# A nanobody against an acid-lined patch of a Streptomyces oxidoreductase

An aspartate on a loop stands out in this site on a Streptomyces oxidoreductase, where the other residues all lie in β-strands. Those strands offer further acidic side chains, along with leucine, alanine and threonine.

Target sequence: MTTNDSLVLRVAGRPVGRYITRPELPARLSPRPYLHPVTTLSGTAVTELSPADHLHHLGVGVAVPGVEGHNFWGGRTYVRDQGPTELDNHGSQRHTAYQLRDPDGFVEELRWMASAGELLRERRTVAATELTDTAWALDFTFSLTNTTGAPVSIGRSR

Starting nanobody (VHH): QVQLVESGGGSVQAGGSLRLSCAASGTTDRIRVMGWFRQAPGKEREGVAALNIILGRTYYADSVKGRFTVSLDNAKNTVYLQMNSLKPEDTALYYCAAHTRLGSPYRRESNIDYWGQGTQVTVSA

Folding the sequences together gives this model.
């Protein structure tokens, strides 16, 4: 079931991106907030959502193949000497709050969840910045805080 | 609803330094960007420097890069402009400016929601 929990980024009143806060996705896609569609100022889409051959490709967002052995990217996990492998290791990025919501951007807190609990807290800042009458920039910044009390590895999935 | 009050203007010889301050008061919770414009006699007002309070990003006009630094004291809702290596062509009326849009560049005057009254900076040769 897909929630209707989204917001629209605007530049000079014109919509340029839709952010889905709490998408209802199967675990194997590593559920996470994302921007889609993202468009030019004339309305041409520049992102794709869940193409048939890569259902875990979700517009613009943060995707990391490995955090403490958990897949925050979606789909198969690359395993050395095996290649892409189906594993039961998917994490999710869970929305907890908007610290700020403007028409052209937001600040969001998220928790990165694995089966045994939270691994990271994220502060995400997204802004749509007008550059010219015909151009804009997406400013997407995030920071991760280790919440486990022990070292957390971030890297390639394997 | 927002008042911007500049201070720190004055006269200085070329090569000198000045520090401008701009204190914001009133309903300041919607301010996203604070910065400085200047207007020399006979010229259009131009953007000088700005700070996006939320993103922490700074902007500088090419003519002041490396000489001017914008900074913020969050506790006082005060933005500063440190002006070093001043030149006679920096002589202008300096205005504090603020806007409430997170992603808009400060350099467009039409985007500015609040203006200060201006403080004069005069740089003698």
């Amino acid at each position: 079931m897909t929630t209707n929990d989204s917001l629209v980024l605007r530049v000079a009143g014109r919509p340029v991106g839709r952010y889905i806060t709490r998408p209802e996705l199967p675990a194997r896609l590593s559920p996470r907030p994302y921007l889609h569609p993202v468009t030019t100022l004339s309305g041409t889409a520049v992102t794709e959502l869940s193409p048939a051959d890569h259902l875990h490709h979700l517009g613009v967002g943060v995707a990391v193949p490995g955090v403490e052995g958990h897949n925050f990217w979606g789909g198969r996990t690359y395993v050395r000497d095996q290649g892409p492998t189906e594993l039961d290791n998917h994490g999710s990025q869970r929305h907890t709050a908007y610290q700020l919501r403007d028409p052209d951007g937001f600040v969001e807190e998220l928790r990165w969840m694995a089966s045994a609990g939270e691994l990271l807290r994220e502060r995400r800042t997204v802004a749509a910045t007008e550059l010219t009458d015909t151009a804009w920039a997406l400013d997407f910044t995030f920071s991760l805080t280790n919440t486990t009390g022990a070292p957390v590895s971030i890297g390639r999935s394997r | 609803q927002v008042q911007l009050v500049e201070s720190g203007g004055g006269s200085v010889q070329a090569g000198g330094s000045l520090r401008l301050s701009c204190a914001a008061s009133g309903t300041t919770d919607r301010i996203r960007v604070m910065g400085w414009f200047r207007q020399a006699p006979g010229k259009e007002r131009e953007g000088v420097a700005a700070l996006n309070i939320i993103l922490g990003r700074t902007y500088y006009a090419d003519s002041v890069k490396g000489r001017f630094t914008v900074s913020l004291d969050n506790a006082k809702n005060t933005v500063y402009l440190q002006m070093n290596s001043l030149k006679p062509e920096d002589t202008a009326l300096y205005y504090c400016a603020a806007h409430t849009r997170l992603g808009s560049p400060y350099r467009r005057e039409s985007n500015i929601d609040y203006w200060g009254q201006g403080t004069q900076v005069t740089v003698s040769a």

The structures and binding outcomes described here are all predictions, with no affinity measurements behind them. Residues are numbered sequentially along each chain, not by an antibody scheme.

In the starting model, Arg32 of the binder's CDR1 pairs with target Asp102. CDR2 lays Ile54 and Leu55 against the strands and brings Arg57 to target Asp139. CDR3 makes backbone hydrogen bonds through Leu102 and Gly103, and salt bridges through Arg108. Each variant is built on the best design so far, the incumbent, and compared with it. Substitutions always refer to the binder.

## 1. Ser104→Arg

Ser104→Arg in CDR3 leaves predicted binding about level with the starting design, which remains the incumbent. The serine only grazes target Asp104, and the arginine does no more. Opposite charges are close together, but no salt bridge forms in the model.

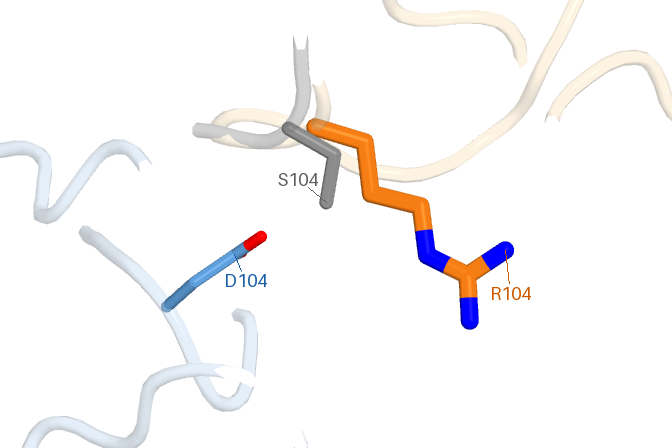
Binder Ser104→Arg beside target Asp104, with the old side chain in gray, the new one in orange and the target residue in blue. In every panel, a dashed line is a polar contact in that particular model; the text counts only contacts that most of the models share.

## 2. Gly103→Ile

With Gly103→Ile in CDR3, the variant comes out far behind in the prediction and is dropped. The glycine backbone hydrogen-bonds to target Asp104 and Thr129 and to the main chain of Glu130. With isoleucine, the binder cannot be placed reliably. Such a close backbone approach probably leaves little room for a side chain, or needs a conformation that glycine adopts most easily.

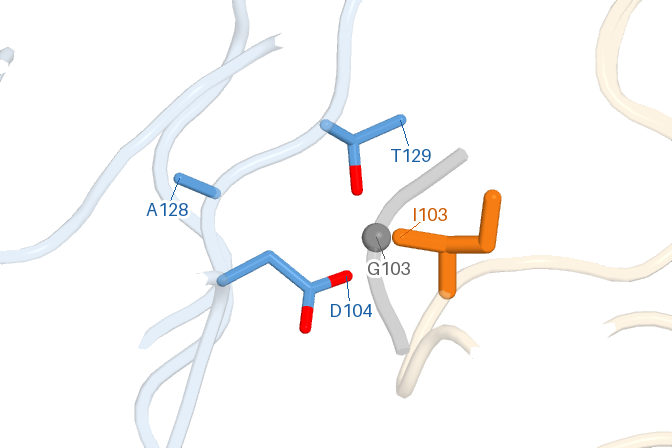
Gly103→Ile with target Asp104, Ala128 and Thr129.

## 3. Arg108→Phe

Arg108→Phe in CDR3 is expected to bind about as well as the incumbent and is not adopted. The salt bridges to target Glu130 and Asp133 disappear, the ring finds no lasting partner, and binder Gly103 loses its main-chain bond to Glu130. The contacts do not explain why these losses cost so little.

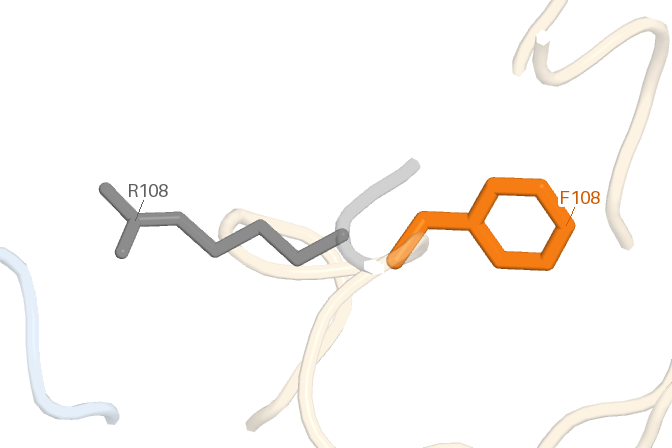
Arg108→Phe, with the old binder laid onto the new pose and no target residue near enough to draw.

## 4. Arg30→Leu and Ser104→Gln

Together, Arg30→Leu in CDR1 and Ser104→Gln in CDR3 make no clear difference to the prediction, and neither is kept. Arg30 only brushes target Asp102, and leucine makes no persistent contact. Gln104 reaches toward target Ala12, Asp104 and Glu130 but merely skims them. Both positions appear peripheral in this pose.

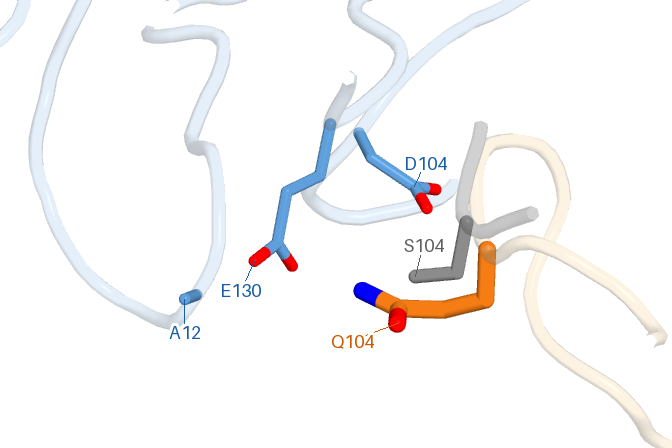
Ser104→Gln with target Ala12, Asp104 and Glu130.

## 5. Leu102→Ile and Arg107→Asn

The CDR3 pair Leu102→Ile and Arg107→Asn comes out ahead in the prediction, and the variant becomes the incumbent. Binder residue 102 keeps its backbone hydrogen bond to target Asp104 and still rests on Gly105, while its other packing shifts from target Ala127 to Asp102. Residue 107 has no stable contact in either form, and binder Arg108 loses its bridge to target Asp133.

Isoleucine branches closer to the backbone than leucine and may fit this surface better. Removing the charge at 107 could also matter indirectly, so neither substitution can take sole credit.

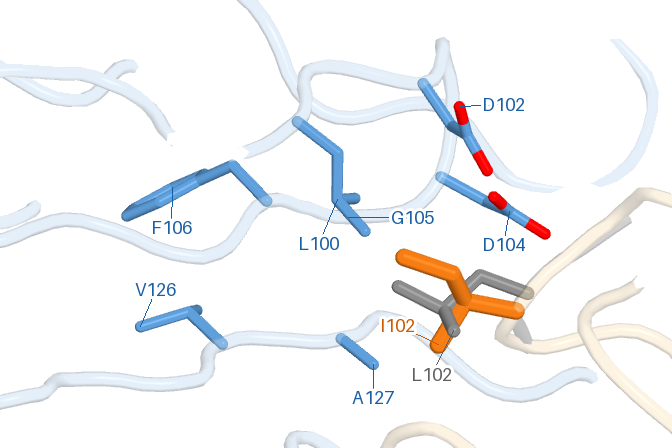
Leu102→Ile among target residues including Asp102, Asp104, Gly105 and Ala127.

## 6. Ile102→Val

Ile102→Val is expected to give a weaker binder, so isoleucine stays. Valine retains the backbone bond to target Asp104 and lies against Asp104, Gly105 and Ala127, but no longer against target Asp102. Next door, binder Gly103 exchanges its main-chain bond with target Glu130 for a bond to Thr129. Valine shares isoleucine's branching but is a carbon shorter, which suggests that reach matters as well as shape.

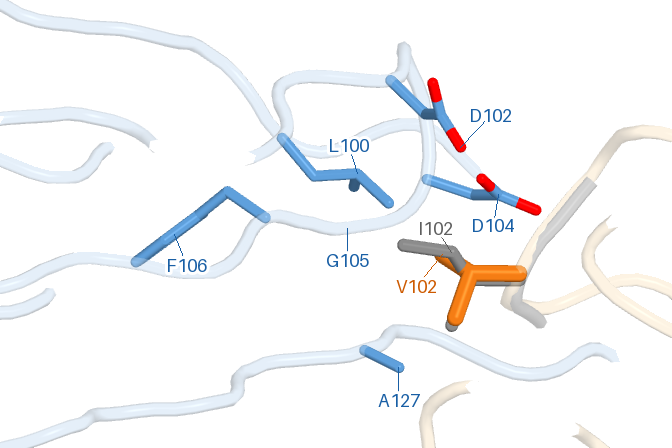
Ile102→Val with target Asp102, Asp104, Gly105, Ala127 and their neighbors.

## 7. Ile54→Ala

Ile54→Ala in CDR2 falls behind in the prediction and is discarded. Isoleucine covers target Leu100, whereas alanine gives up that contact and makes a backbone hydrogen bond to target Arg123. Elsewhere, binder Arg57 gains a hydrogen bond to target Thr141, binder Ile102 meets target Phe106, and Gly103 again trades Glu130 for Thr129. The added contacts apparently do not make up for the lost hydrophobic packing and the shift in CDR3.

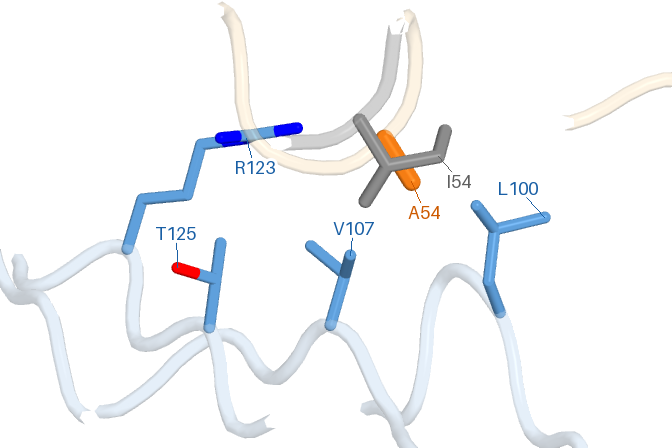
Ile54→Ala with target Leu100, Val107, Arg123 and Thr125.

## 8. Arg108→Tyr

A weaker binder is expected from Arg108→Tyr, and the incumbent stands. The salt bridge to target Glu130 is lost, tyrosine settles on nothing in its place, and the main-chain bond from binder Gly103 to Glu130 goes too. Phenylalanine caused similar losses without a penalty in variant 3, so the bridge is not always essential. Either the altered CDR3 background or the tyrosine hydroxyl could account for the difference.

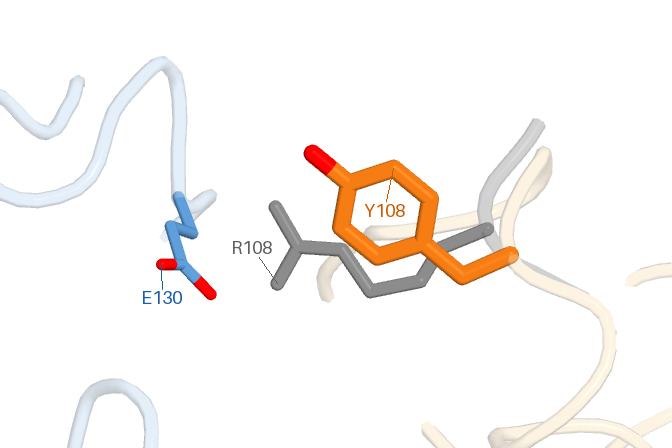
Arg108→Tyr with target Glu130.

## 9. Gly103→Glu and Pro105→Thr

Combining Gly103→Glu with Pro105→Thr in CDR3 puts the variant far behind in the prediction, and both are rejected. In the incumbent, the glycine backbone bonds to target Asp104 and Glu130, while the proline lightly touches Glu130. The variant has no dependable pose.

Glutamate brings bulk and negative charge between acidic residues, and removing proline may loosen the loop. The effects cannot be separated, although variant 2 shows that replacing the glycine alone can be this costly.

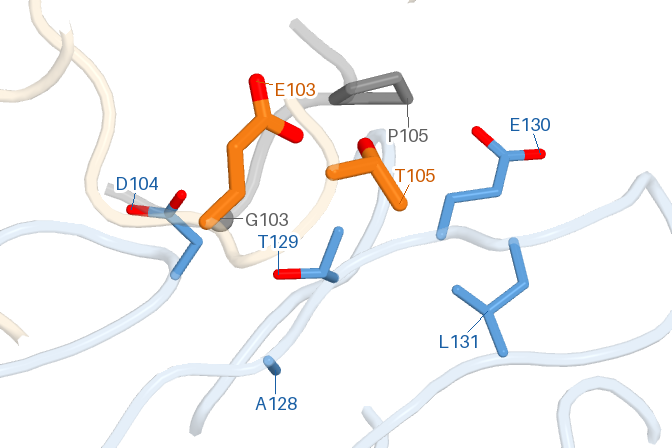
Gly103→Glu and Pro105→Thr with target Asp104 and the stretch from Ala128 to Leu131.

## 10. Arg32→Lys

Arg32→Lys in CDR1 comes out behind in the prediction, so arginine is retained. Lysine still lies against target Leu100 but does not reproduce the salt bridge to target Asp102. Binder Leu55 and Pro105 gain packing on target Thr125 and Thr129 respectively, while Gly103 switches from Glu130 to Thr129. Positive charge alone seems insufficient: arginine's longer reach and flat guanidinium group probably let it engage the leucine and the carboxylate at once.

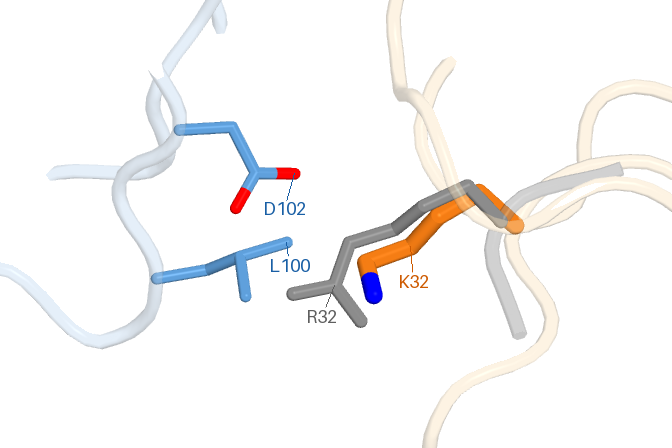
Arg32→Lys with target Leu100 and Asp102.

## 11. Ile102→Tyr

The Ile102→Tyr variant is expected to be a much weaker binder and is set aside. Isoleucine fits against target Asp102 and Gly105 while its backbone bonds to Asp104. With tyrosine, no trustworthy arrangement of the complex emerges. The ring is plausibly too large to let that backbone approach, and the valine result suggests a size limit in the other direction too.

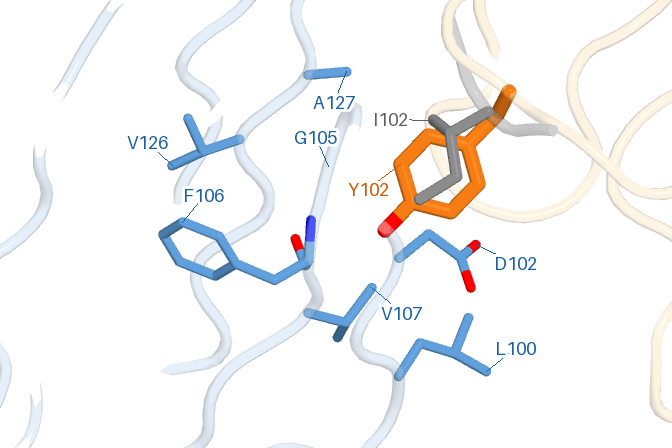
Ile102→Tyr among target residues including Leu100, Asp102, Gly105 and Ala127.

## 12. Leu55→Met and Arg108→Gly

With Leu55→Met in CDR2 and Arg108→Gly in CDR3, the variant trails in the prediction, and neither is carried forward. In the incumbent, Leu55 rests on target Asp139, and methionine extends that contact to Thr125 and Ala127. Glycine forfeits the salt bridge to target Glu130. Binder Gly103 also loses its bond to Glu130, though binder Ile102 gains a backbone bond to target Asp102. The losses at Glu130 may outweigh the broader packing, but methionine could carry a cost of its own.

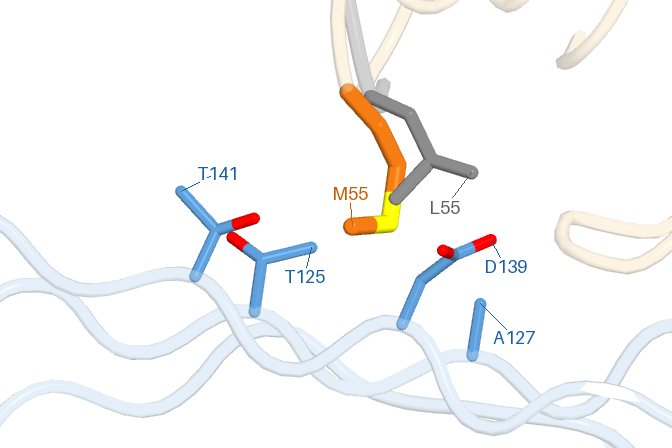
Leu55→Met with target Thr125, Ala127, Asp139 and Thr141.

## 13. Gly56→Asp

Gly56→Asp in CDR2 is expected to make a stronger binder, and it joins Ile102 and Asn107 in a new incumbent. Neither glycine nor aspartate holds a contact with the target, so direct interactions do not explain the gain. One possibility is that aspartate restricts the loop between binder Leu55 and Arg57, steadying both against target Asp139.

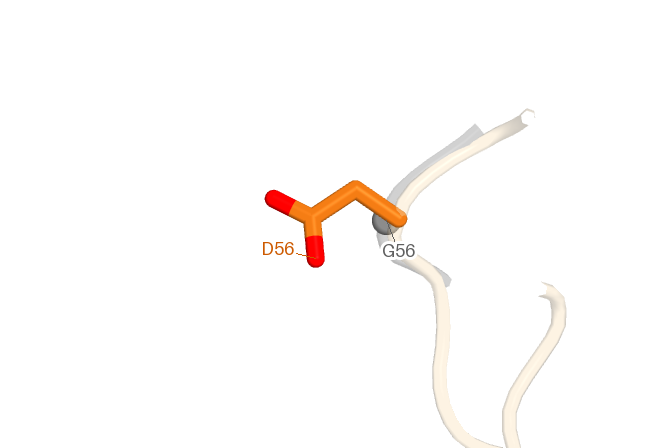
Gly56→Asp, with no target residue close enough to be shown.

## 14. Leu55→Ile and Arg57→Gln

The CDR2 substitutions Leu55→Ile and Arg57→Gln come out behind in the prediction, leaving the incumbent unchanged. Isoleucine keeps the packing on target Asp139 and adds Thr125. Glutamine replaces the salt bridge to Asp139 with a hydrogen bond from a neutral amide. Lost charge pairing is a reasonable explanation, although the new branching at 55 is not tested separately.

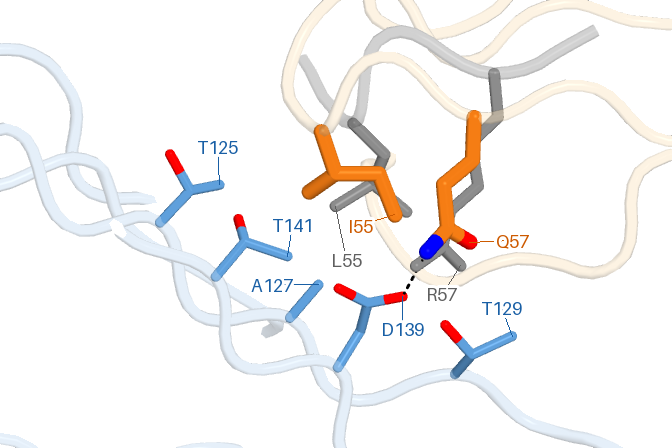
Leu55→Ile and Arg57→Gln with target Thr125, Ala127, Thr129, Asp139 and Thr141.

## 15. Leu55→Val and Thr100→Val

Leu55→Val in CDR2 with Thr100→Val in CDR3 is expected to yield a far weaker binder, and the pair is dropped. Val55 lies on target Thr125 instead of Asp139, while binder residue 100 only skims target Asp102 in either form. Binder Ile102 gains packing on target Leu100 and Ala127, and binder Ser104 gains a backbone bond to target Asp104.

The shorter side chain at 55 may let the binder settle less favorably. The contacts do not account for so large a drop, however, and either substitution could be responsible.

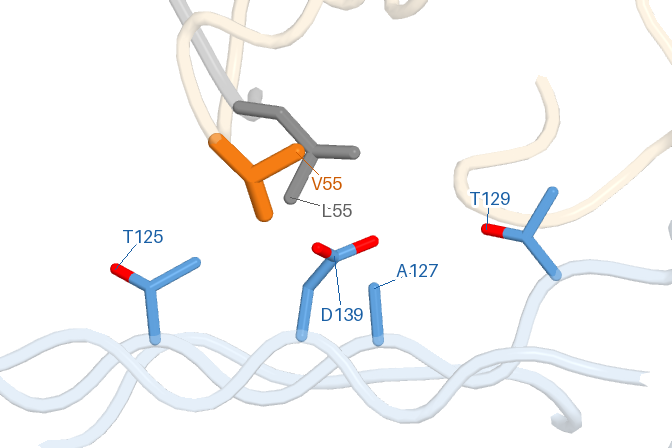
Leu55→Val with target Thr125, Ala127, Thr129 and Asp139.

## 16. Ser104→Arg

On the present incumbent, Ser104→Arg comes out behind in the prediction and is not kept. The serine now has no regular target contact, and arginine again only grazes target Asp104. Binder Arg101 gains packing on that aspartate, and binder Ile102 on target Ala127, neither of which explains a penalty. The same substitution was neutral in variant 1, so its effect appears to depend on the surrounding sequence.

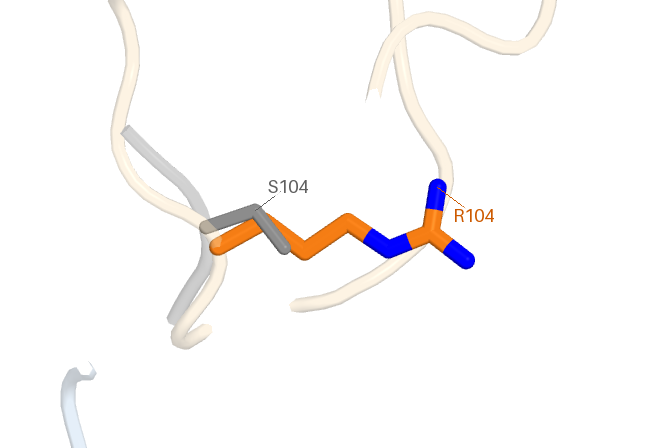
Ser104→Arg, with no target residue within drawing distance.

## 17. Tyr106→Phe

Tyr106→Phe in CDR3 comes out ahead in the prediction and is carried forward. The substitution removes only a hydroxyl, and neither ring is in sustained contact with the target. The benefit may arise from how CDR3 packs against the nanobody itself, but the interface offers no direct explanation.

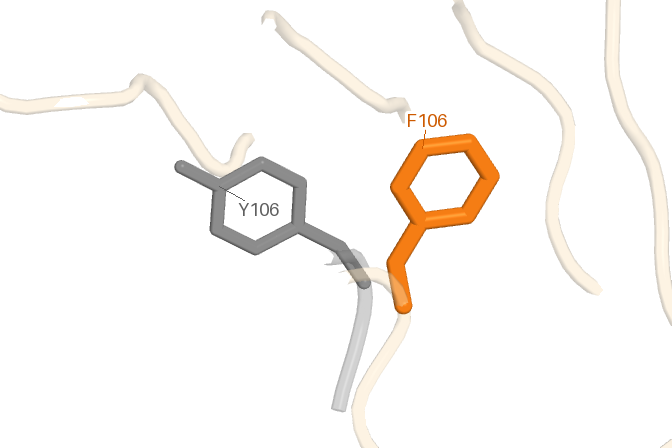
Tyr106→Phe, with no target residue near enough to appear.

## The resulting design

The best design overall carries Gly56→Asp, Leu102→Ile, Tyr106→Phe and Arg107→Asn.

Final sequence: QVQLVESGGGSVQAGGSLRLSCAASGTTDRIRVMGWFRQAPGKEREGVAALNIILDRTYYADSVKGRFTVSLDNAKNTVYLQMNSLKPEDTALYYCAAHTRIGSPFNRESNIDYWGQGTQVTVSA

It comes out far ahead of the starting nanobody in the prediction, and its interface is modelled with moderate confidence. Of the changed residues, only Ile102 consistently touches the target.

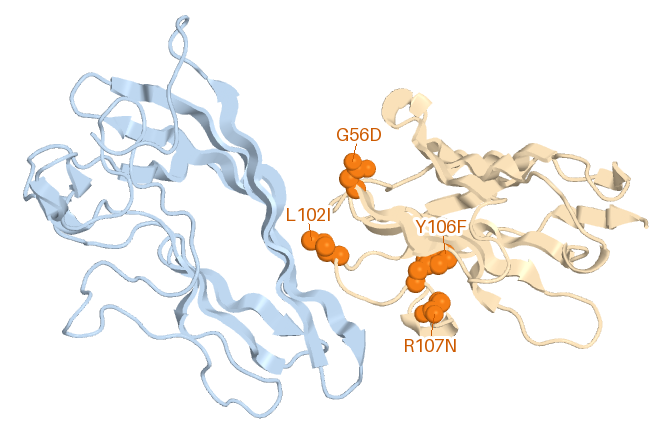
The final complex, with the target in pale blue, the binder in pale orange and the side chains that differ from the start as orange spheres.

## What this target asks of a binder

The predictions favor a CDR3 whose backbone lies close against target Asp104 and Glu130. That means glycine at binder position 103 and a medium-sized aliphatic residue at 102, where isoleucine does better than valine and far better than tyrosine.

Around this center, they favor arginine facing the carboxylates. The case is clearest for binder Arg32 with target Asp102, where even lysine falls short. Support for Arg57 with target Asp139 comes from a paired substitution, and support for Arg108 with target Glu130 only from the later backgrounds. Nonpolar packing completes the interface, with binder Ile54 on target Leu100, Leu55 on target Ala127 and Asp139, and Pro105 on target Glu130. Away from the contacts, binder Asp56 and Phe106 are preferred, perhaps for their effects on loop shape.

The predictions argue against replacing the glycine at binder position 103, placing a large ring at 102 or trimming the aliphatic side chains of the interface. They also give no reward for arginine at binder position 104: on this acidic surface, positive charge seems useful only where its geometry allows a salt bridge.